Q: The target is an FHA domain-containing protein from Actinomycetota.

Target sequence: MDEVPGCPHCGGEDFRRSSMFGELSMAEATGDRDPEPEWLDEAREALVTSGDYLAYEDDARVRVVALQGGWTRVGRSLSAHIRFDDPTVSRRHALIHCQDGGARILDDRSLNGVFVNGSRVDMRELEDGDQVHIGRFCLHYLSLREDSERPAPERLGAGAI

Starting minibinder: RPKYYLRFELGENGTLNVSFPSKKGLLFVIEFFNGKKIKIPEPVEADSLEEFKKKLKELLEKQ

Folding the sequences together gives this model.
Amino acid sequence: MDEVPGCPHCGGEDFRRSSMFGELSMAEATGDRDPEPEWLDEAREALVTSGDYLAYEDDARVRVVALQGGWTRVGRSLSAHIRFDDPTVSRRHALIHCQDGGARILDDRSLNGVFVNGSRVDMRELEDGDQVHIGRFCLHYLSLREDSERPAPERLGAGAI
Amino acid sequence: RPKYYLRFELGENGTLNVSFPSKKGLLFVIEFFNGKKIKIPEPVEADSLEEFKKKLKELLEKQ
């Protein structure tokens, strides 16, 4: 009788108030997260300066983009700052705005939408560990901060304070 | 013998690309959008994660 009606697949663990509060609230909009890749902890460990990052697999490599202050364009266009040459990605797919306190992502009139943790969004303030789907790609948002560190956007990525 | 070996390259679109194998053997490439302002430094070696991070941070702060 320990089966909770909220268990979507085998039950027994995804209905936690404390640790799942934010995720459950955000996931209530639409859907579920992917399993975290094994390399994610290693990517996080390699970051040296506070800031906002997007990490994703590209062939046999882990690419980690240090987001700049202000606007970052994501899409298939050659003018995008983060570019995916893939038909599932719109030429102008998403925008990321970084400022003190973090980053937010906006759907830039994409055909396939922007998804955060499985939920389609027009705009979402990102939290550390969020999974962003753009076309068939999953980008992992990483926020590196110290307890009292200023979360200002940096010029050469996340490290210029 | 170094455990960490940083390579620096100028990426397309003017990014500074820092590539290195992780301590778990994955190849990482970290991209920074202001690479055109940096002379491409020589590769840097470090014997520990903390030394690696310190050297990388110092390089980035010279902007």

The structures and binding outcomes here are all computed, not measured.

Does F33P reduce the binder's affinity for the target?

A: No, predicted affinity increases greatly. In a binder loop just past the third strand, F33 touches the target's V65, Q68 and H81, while proline reaches only Q68. Contacts don't explain the gain, though proline may stiffen the strand's exit. This design becomes the parent sequence.

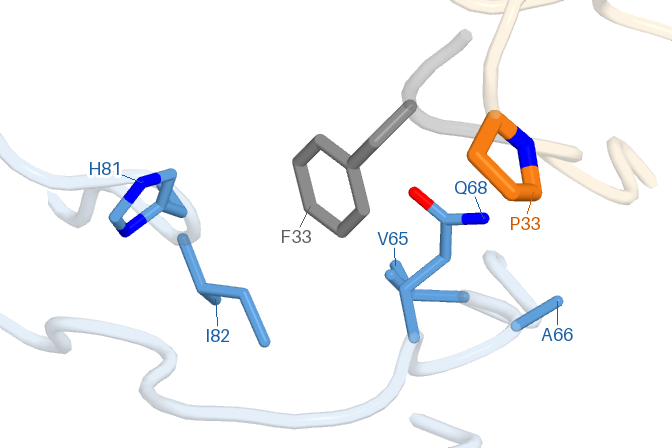
F33P near target V65, Q68 and H81, with the old side chain gray, the new one orange and target residues blue. Throughout, dashed lines are the polar contacts of just the one model drawn; the text follows the consensus of the predictions, so the two can differ.

Q: What's the binding outcome of F28Y+E31R?

A: A large predicted reduction, with no reliable placement of the binder. In the parent's third strand, F28 nestles against target W39, E42, A43 and V62, and E31 makes backbone hydrogen bonds to target V64 and A66. The added hydroxyl might crowd that site, or arginine might repel target R63. Both changes are dropped.

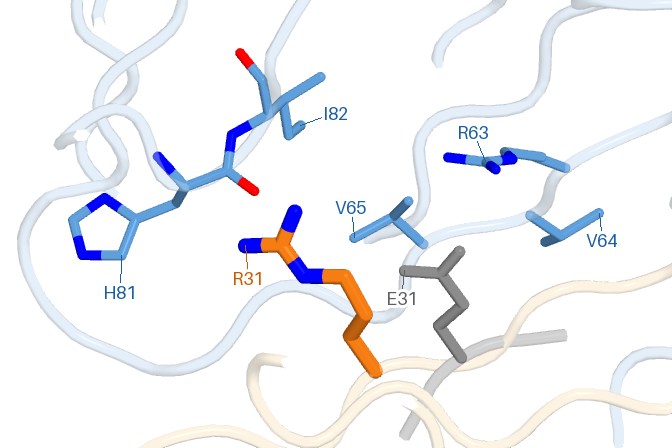
E31R, overlaid on the parent's pose, near target R63, V64 and V65.

Q: Is binding impaired by L27F+F32I?

A: Yes, severely in the prediction. Binder position 27 keeps its backbone hydrogen bond to target V62 but loses contact with R61, and I32 only grazes target A66, where F32 rests. Side-chain fit seems to suffer at both ends of the strand, so the parent stays.

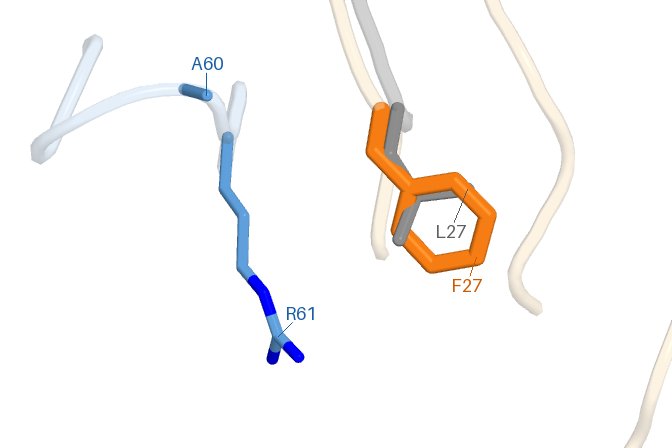
L27F beside target A60 and R61.

Q: Should K23R+L26F+E31A+L49F bind worse than the parent sequence?

A: Yes, it should bind far worse. Yet the binder's loop residue R23 adds salt bridges to target E42 and E45, F26 and F49 add contact with target E57 and A46 respectively, and A31 keeps its backbone bonds. These contacts don't account for the loss, and the design is set aside.

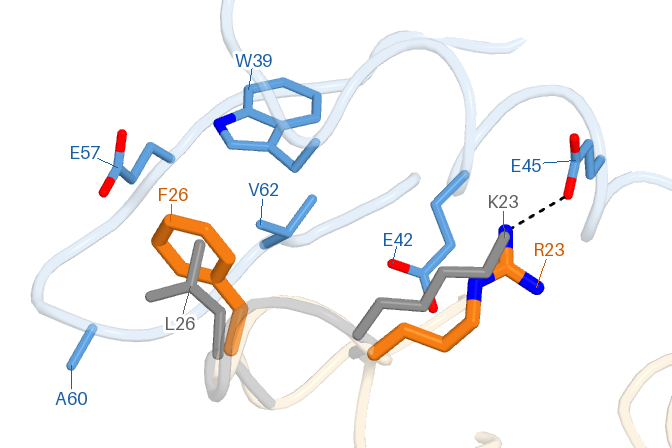
L26F and K23R near target W39, E42, E45 and E57.

Q: I'm worried F32Y+K53R might wreck binding. Should I be?

A: No, it should enhance it. Binder Y32 lies against target A66, as phenylalanine does. On the binder's helix, K53 hydrogen-bonds to the backbone of target E45, while arginine also reaches that of L47. Its broad, hydrogen-donating tip plausibly suits the end of this target helix, though either change could be responsible. Both enter the parent sequence.

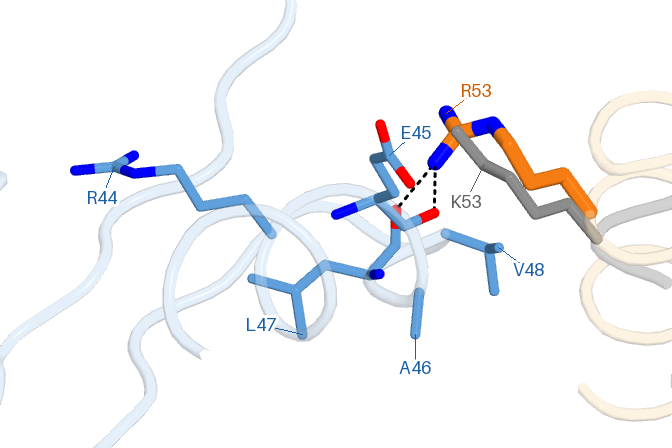
K53R beside target E45, L47 and V48.

Q: Does R53E+K57A reduce affinity?

A: Yes, predicted affinity falls sharply. Binder E53 still touches target V48 but loses the hydrogen bonds to E45 and L47, as a charged glutamate cannot donate to backbone oxygens. Shortening binder K57 also leaves little contact with V48. Neither change is kept.

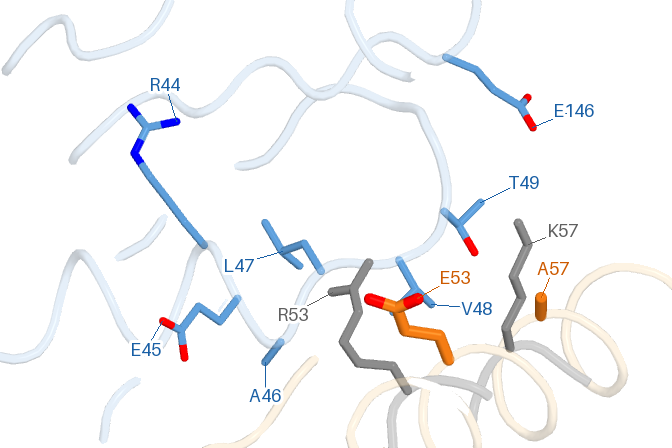
R53E and K57A near target E45, L47, V48 and E146.

Q: What's the binding outcome of Y5V+F28I+V29T+R53K?

A: A predicted reduction. Binder I28 keeps target V62 but loses E42 and A43, and K53 gives up the bond to target L47. Binder T29 preserves the strand pairing, and position 5 makes no lasting contact either way. The losses at 28 and 53 are plausible causes, and the parent stands.

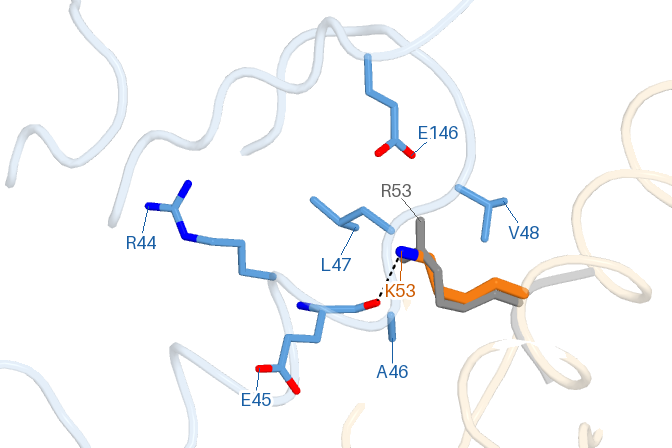
R53K near target E45, L47 and V48.

Q: Is binding impaired by L26R+Y32F+L49F+R53K?

A: Yes, it's predicted to be impaired. Binder R26 trades contact with target A60 and V62 for a salt bridge to E57. Binder F32 still meets target A66 and F49 adds A46, but K53 loses both hydrogen bonds to the target's backbone. Undoing the earlier gain at 32 and 53 may be the cost, so this design is dropped.

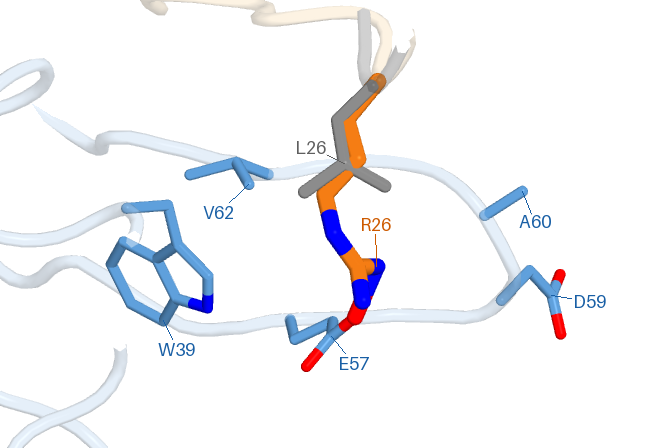
L26R near target W39, E57 and V62.

Q: Should F28I alone bind worse than the parent sequence?

A: Yes, worse in the prediction. Isoleucine again touches only target V62, whereas the ring also reaches E42 and A43. This isolated change suggests that phenylalanine's reach, from target strand to target helix, matters beyond simple hydrophobicity. F28 stays.

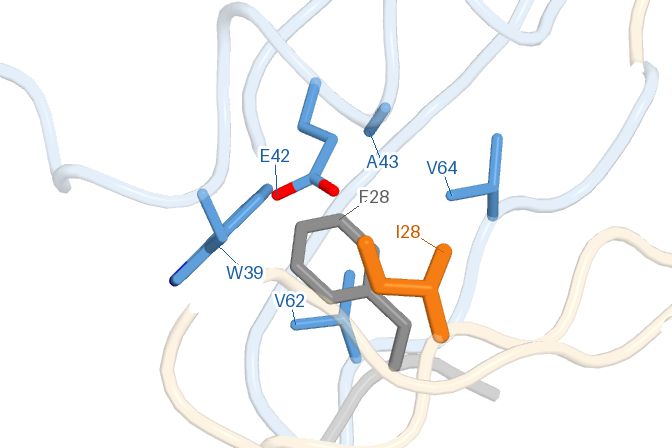
F28I among target E42, A43 and V62.

Q: Should I worry that P33N might wreck binding?

A: Yes, binding is predicted to worsen greatly. Binder P33 rests against target Q68, but with asparagine the complex has no dependable arrangement. Since phenylalanine also fares worse here, proline's constrained backbone is a likely advantage, and it stays.

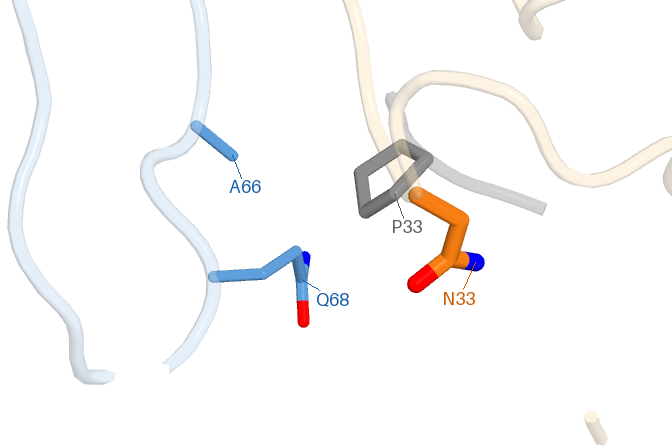
P33N beside target A66 and Q68.

Q: Does L26Y reduce affinity?

A: No, predicted affinity seems steady. Binder Y26 keeps leucine's contacts with target W39 and V62 and exchanges A60 for E57. The site appears to accept a ring without rewarding it, so the parent is unchanged.

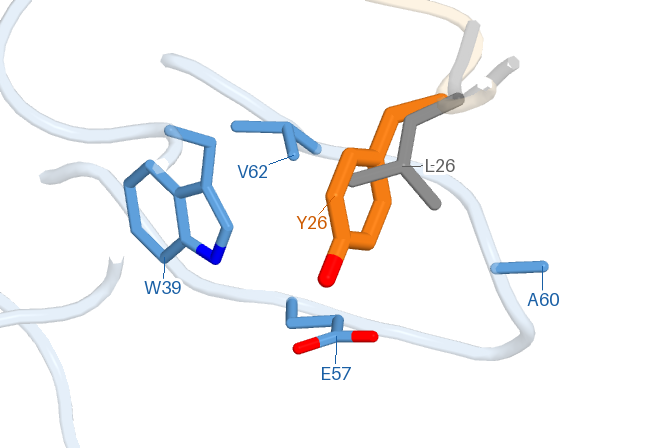
L26Y near target W39, E57, A60 and V62.

Q: What's the binding outcome of P21K+L26Y+V29T+F52M?

A: A predicted improvement. Binder Y26 now hydrogen-bonds to target E38, and T29 adds a hydrogen bond to target R61 while keeping its backbone pairing. Binder K21 and M52 make no lasting contact, giving up a faint touch on target E42 and contact with A46, but binder S22 and K24 gain hydrogen bonds to E42. These polar links may help, although L26Y alone is neutral and no single change can take credit. All four join the parent sequence.

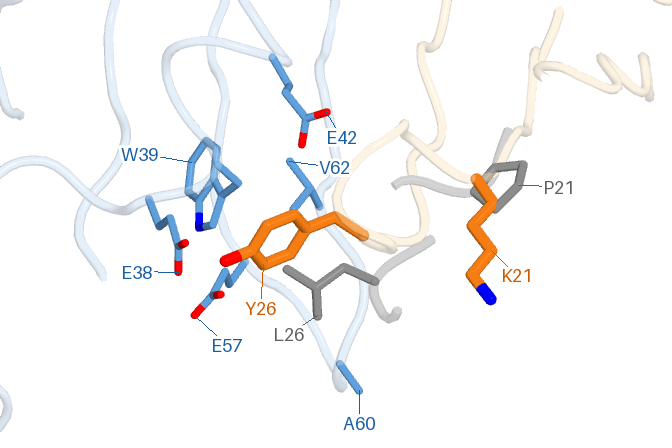
L26Y and P21K near target E38, W39 and E42.

Q: Is binding impaired by L27F+I30E+Y32F+P33E?

A: Yes, heavily, and the prediction finds no trustworthy pose. In the parent, these binder positions touch target R61, V64, A66 and Q68. Glutamate at 30 would put a charge against nonpolar target A46 and V64, and the favorable proline is gone too. Blame can't be apportioned, and nothing carries forward.

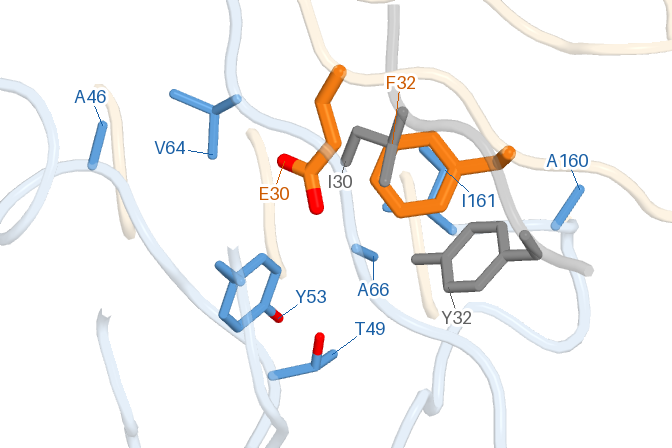
I30E and Y32F near target A46, V64 and A66.

Q: Should N34G bind worse than the parent sequence?

A: No, it should bind about the same. Neither residue in this binder loop has a persistent target contact, which may explain the tolerance. The parent keeps N34.

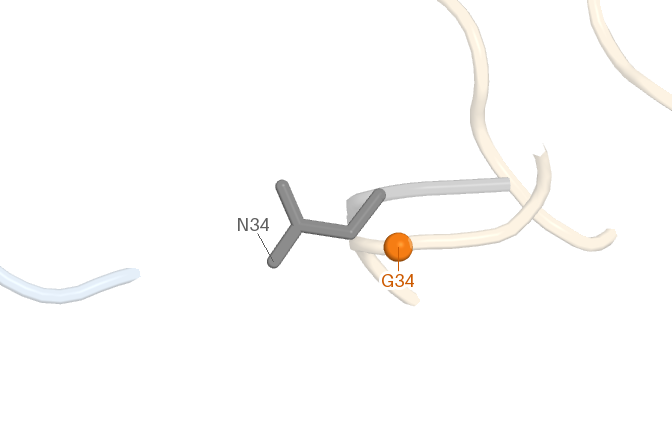
N34G, with no target residue close enough to draw.

Q: I'm worried L27P might wreck binding. Should I be?

A: Yes, predicted binding is far worse, with no credible docked arrangement. Binder L27 leans on target R61 and pairs through its backbone with V62. Proline lacks an amide hydrogen and distorts strands, so it probably disrupts that pairing. L27 stays.

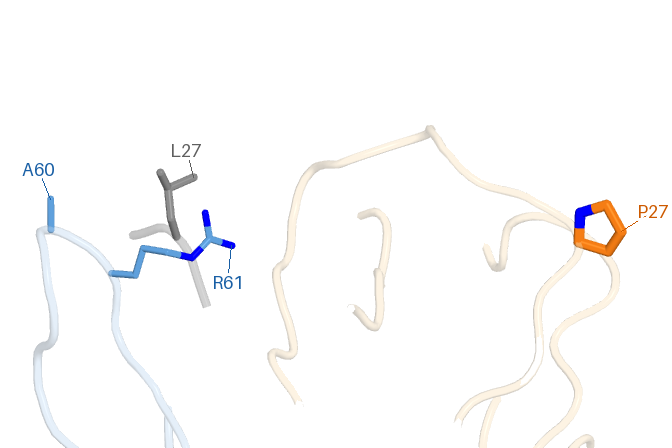
L27P, overlaid on the parent's pose, beside target A60 and R61.

Q: Does Y26K+I30Y reduce affinity?

A: No, computed affinity holds about level. Binder K26 loses target E38 but keeps W39 and V62 and forms a salt bridge with E57. Binder Y30 retains target A46 and V64, adds L47 and hydrogen-bonds to the backbone of A43. Gains and losses may cancel, and the parent is retained.

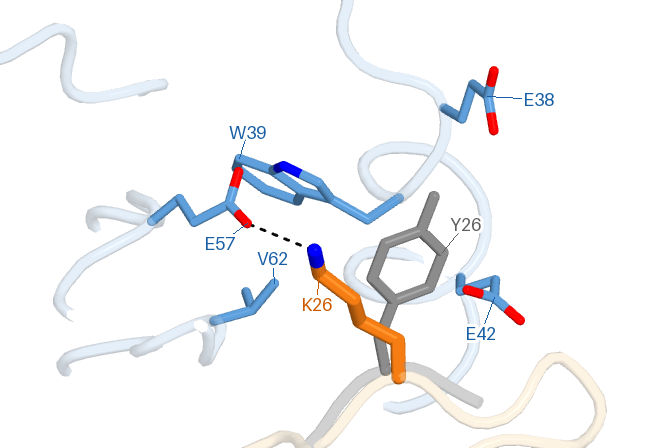
Y26K near target E38, W39, E57 and V62.

Q: Which design comes out best overall?

A: The one carrying P21K+L26Y+V29T+F32Y+F33P+F52M+K53R, which has a confidently modelled interface and is predicted to bind far better than the start.

Its sequence is: RPKYYLRFELGENGTLNVSFKSKKGYLFTIEYPNGKKIKIPEPVEADSLEEMRKKLKELLEKQ

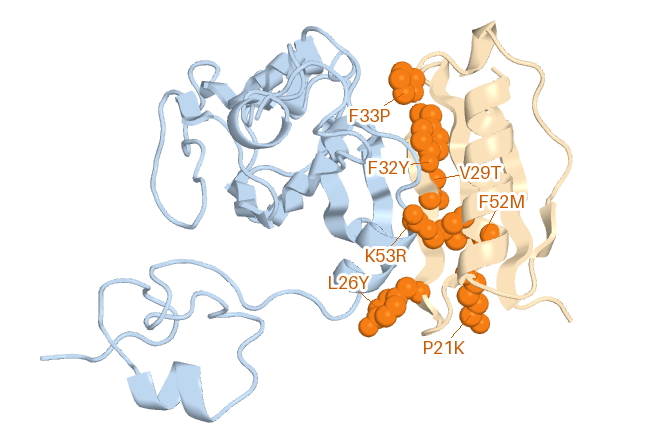
The final complex, with the target pale blue, the binder pale orange and side chains that differ from the start as orange spheres.

Q: What does this target want from a binder?

A: The predictions favor a strand whose positions 27, 29 and 31 pair through the backbone with target V62, V64 and A66. Along it, they favor leucine at 27 beside target R61, phenylalanine at 28 reaching the target helix, and a largely nonpolar side chain at 30 over target A46 and V64. Glutamate at 31 can form a salt bridge with target R63, and a ring at 32 covers target A66. Proline just past the strand, at 33, gives the clearest single gain.

On the binder's helix, they favor arginine at 53, bonding to the backbone of target E45 and L47, and a long side chain at 57 against target V48. Hydrogen bonds from binder positions 22 to 24 to target E42, and from T29 to target R61, accompany the best design. That evidence comes from combined changes, as does the support for positions 30 to 32. Positions 26 and 34 appear more forgiving.

The predictions argue against proline at 27, isoleucine at 28 and giving up proline at 33. Less directly, they disfavor phenylalanine at 27, acidic residues at 30 or 53, and replacing E31. Extra contacts or salt bridges alone do not guarantee better predicted binding.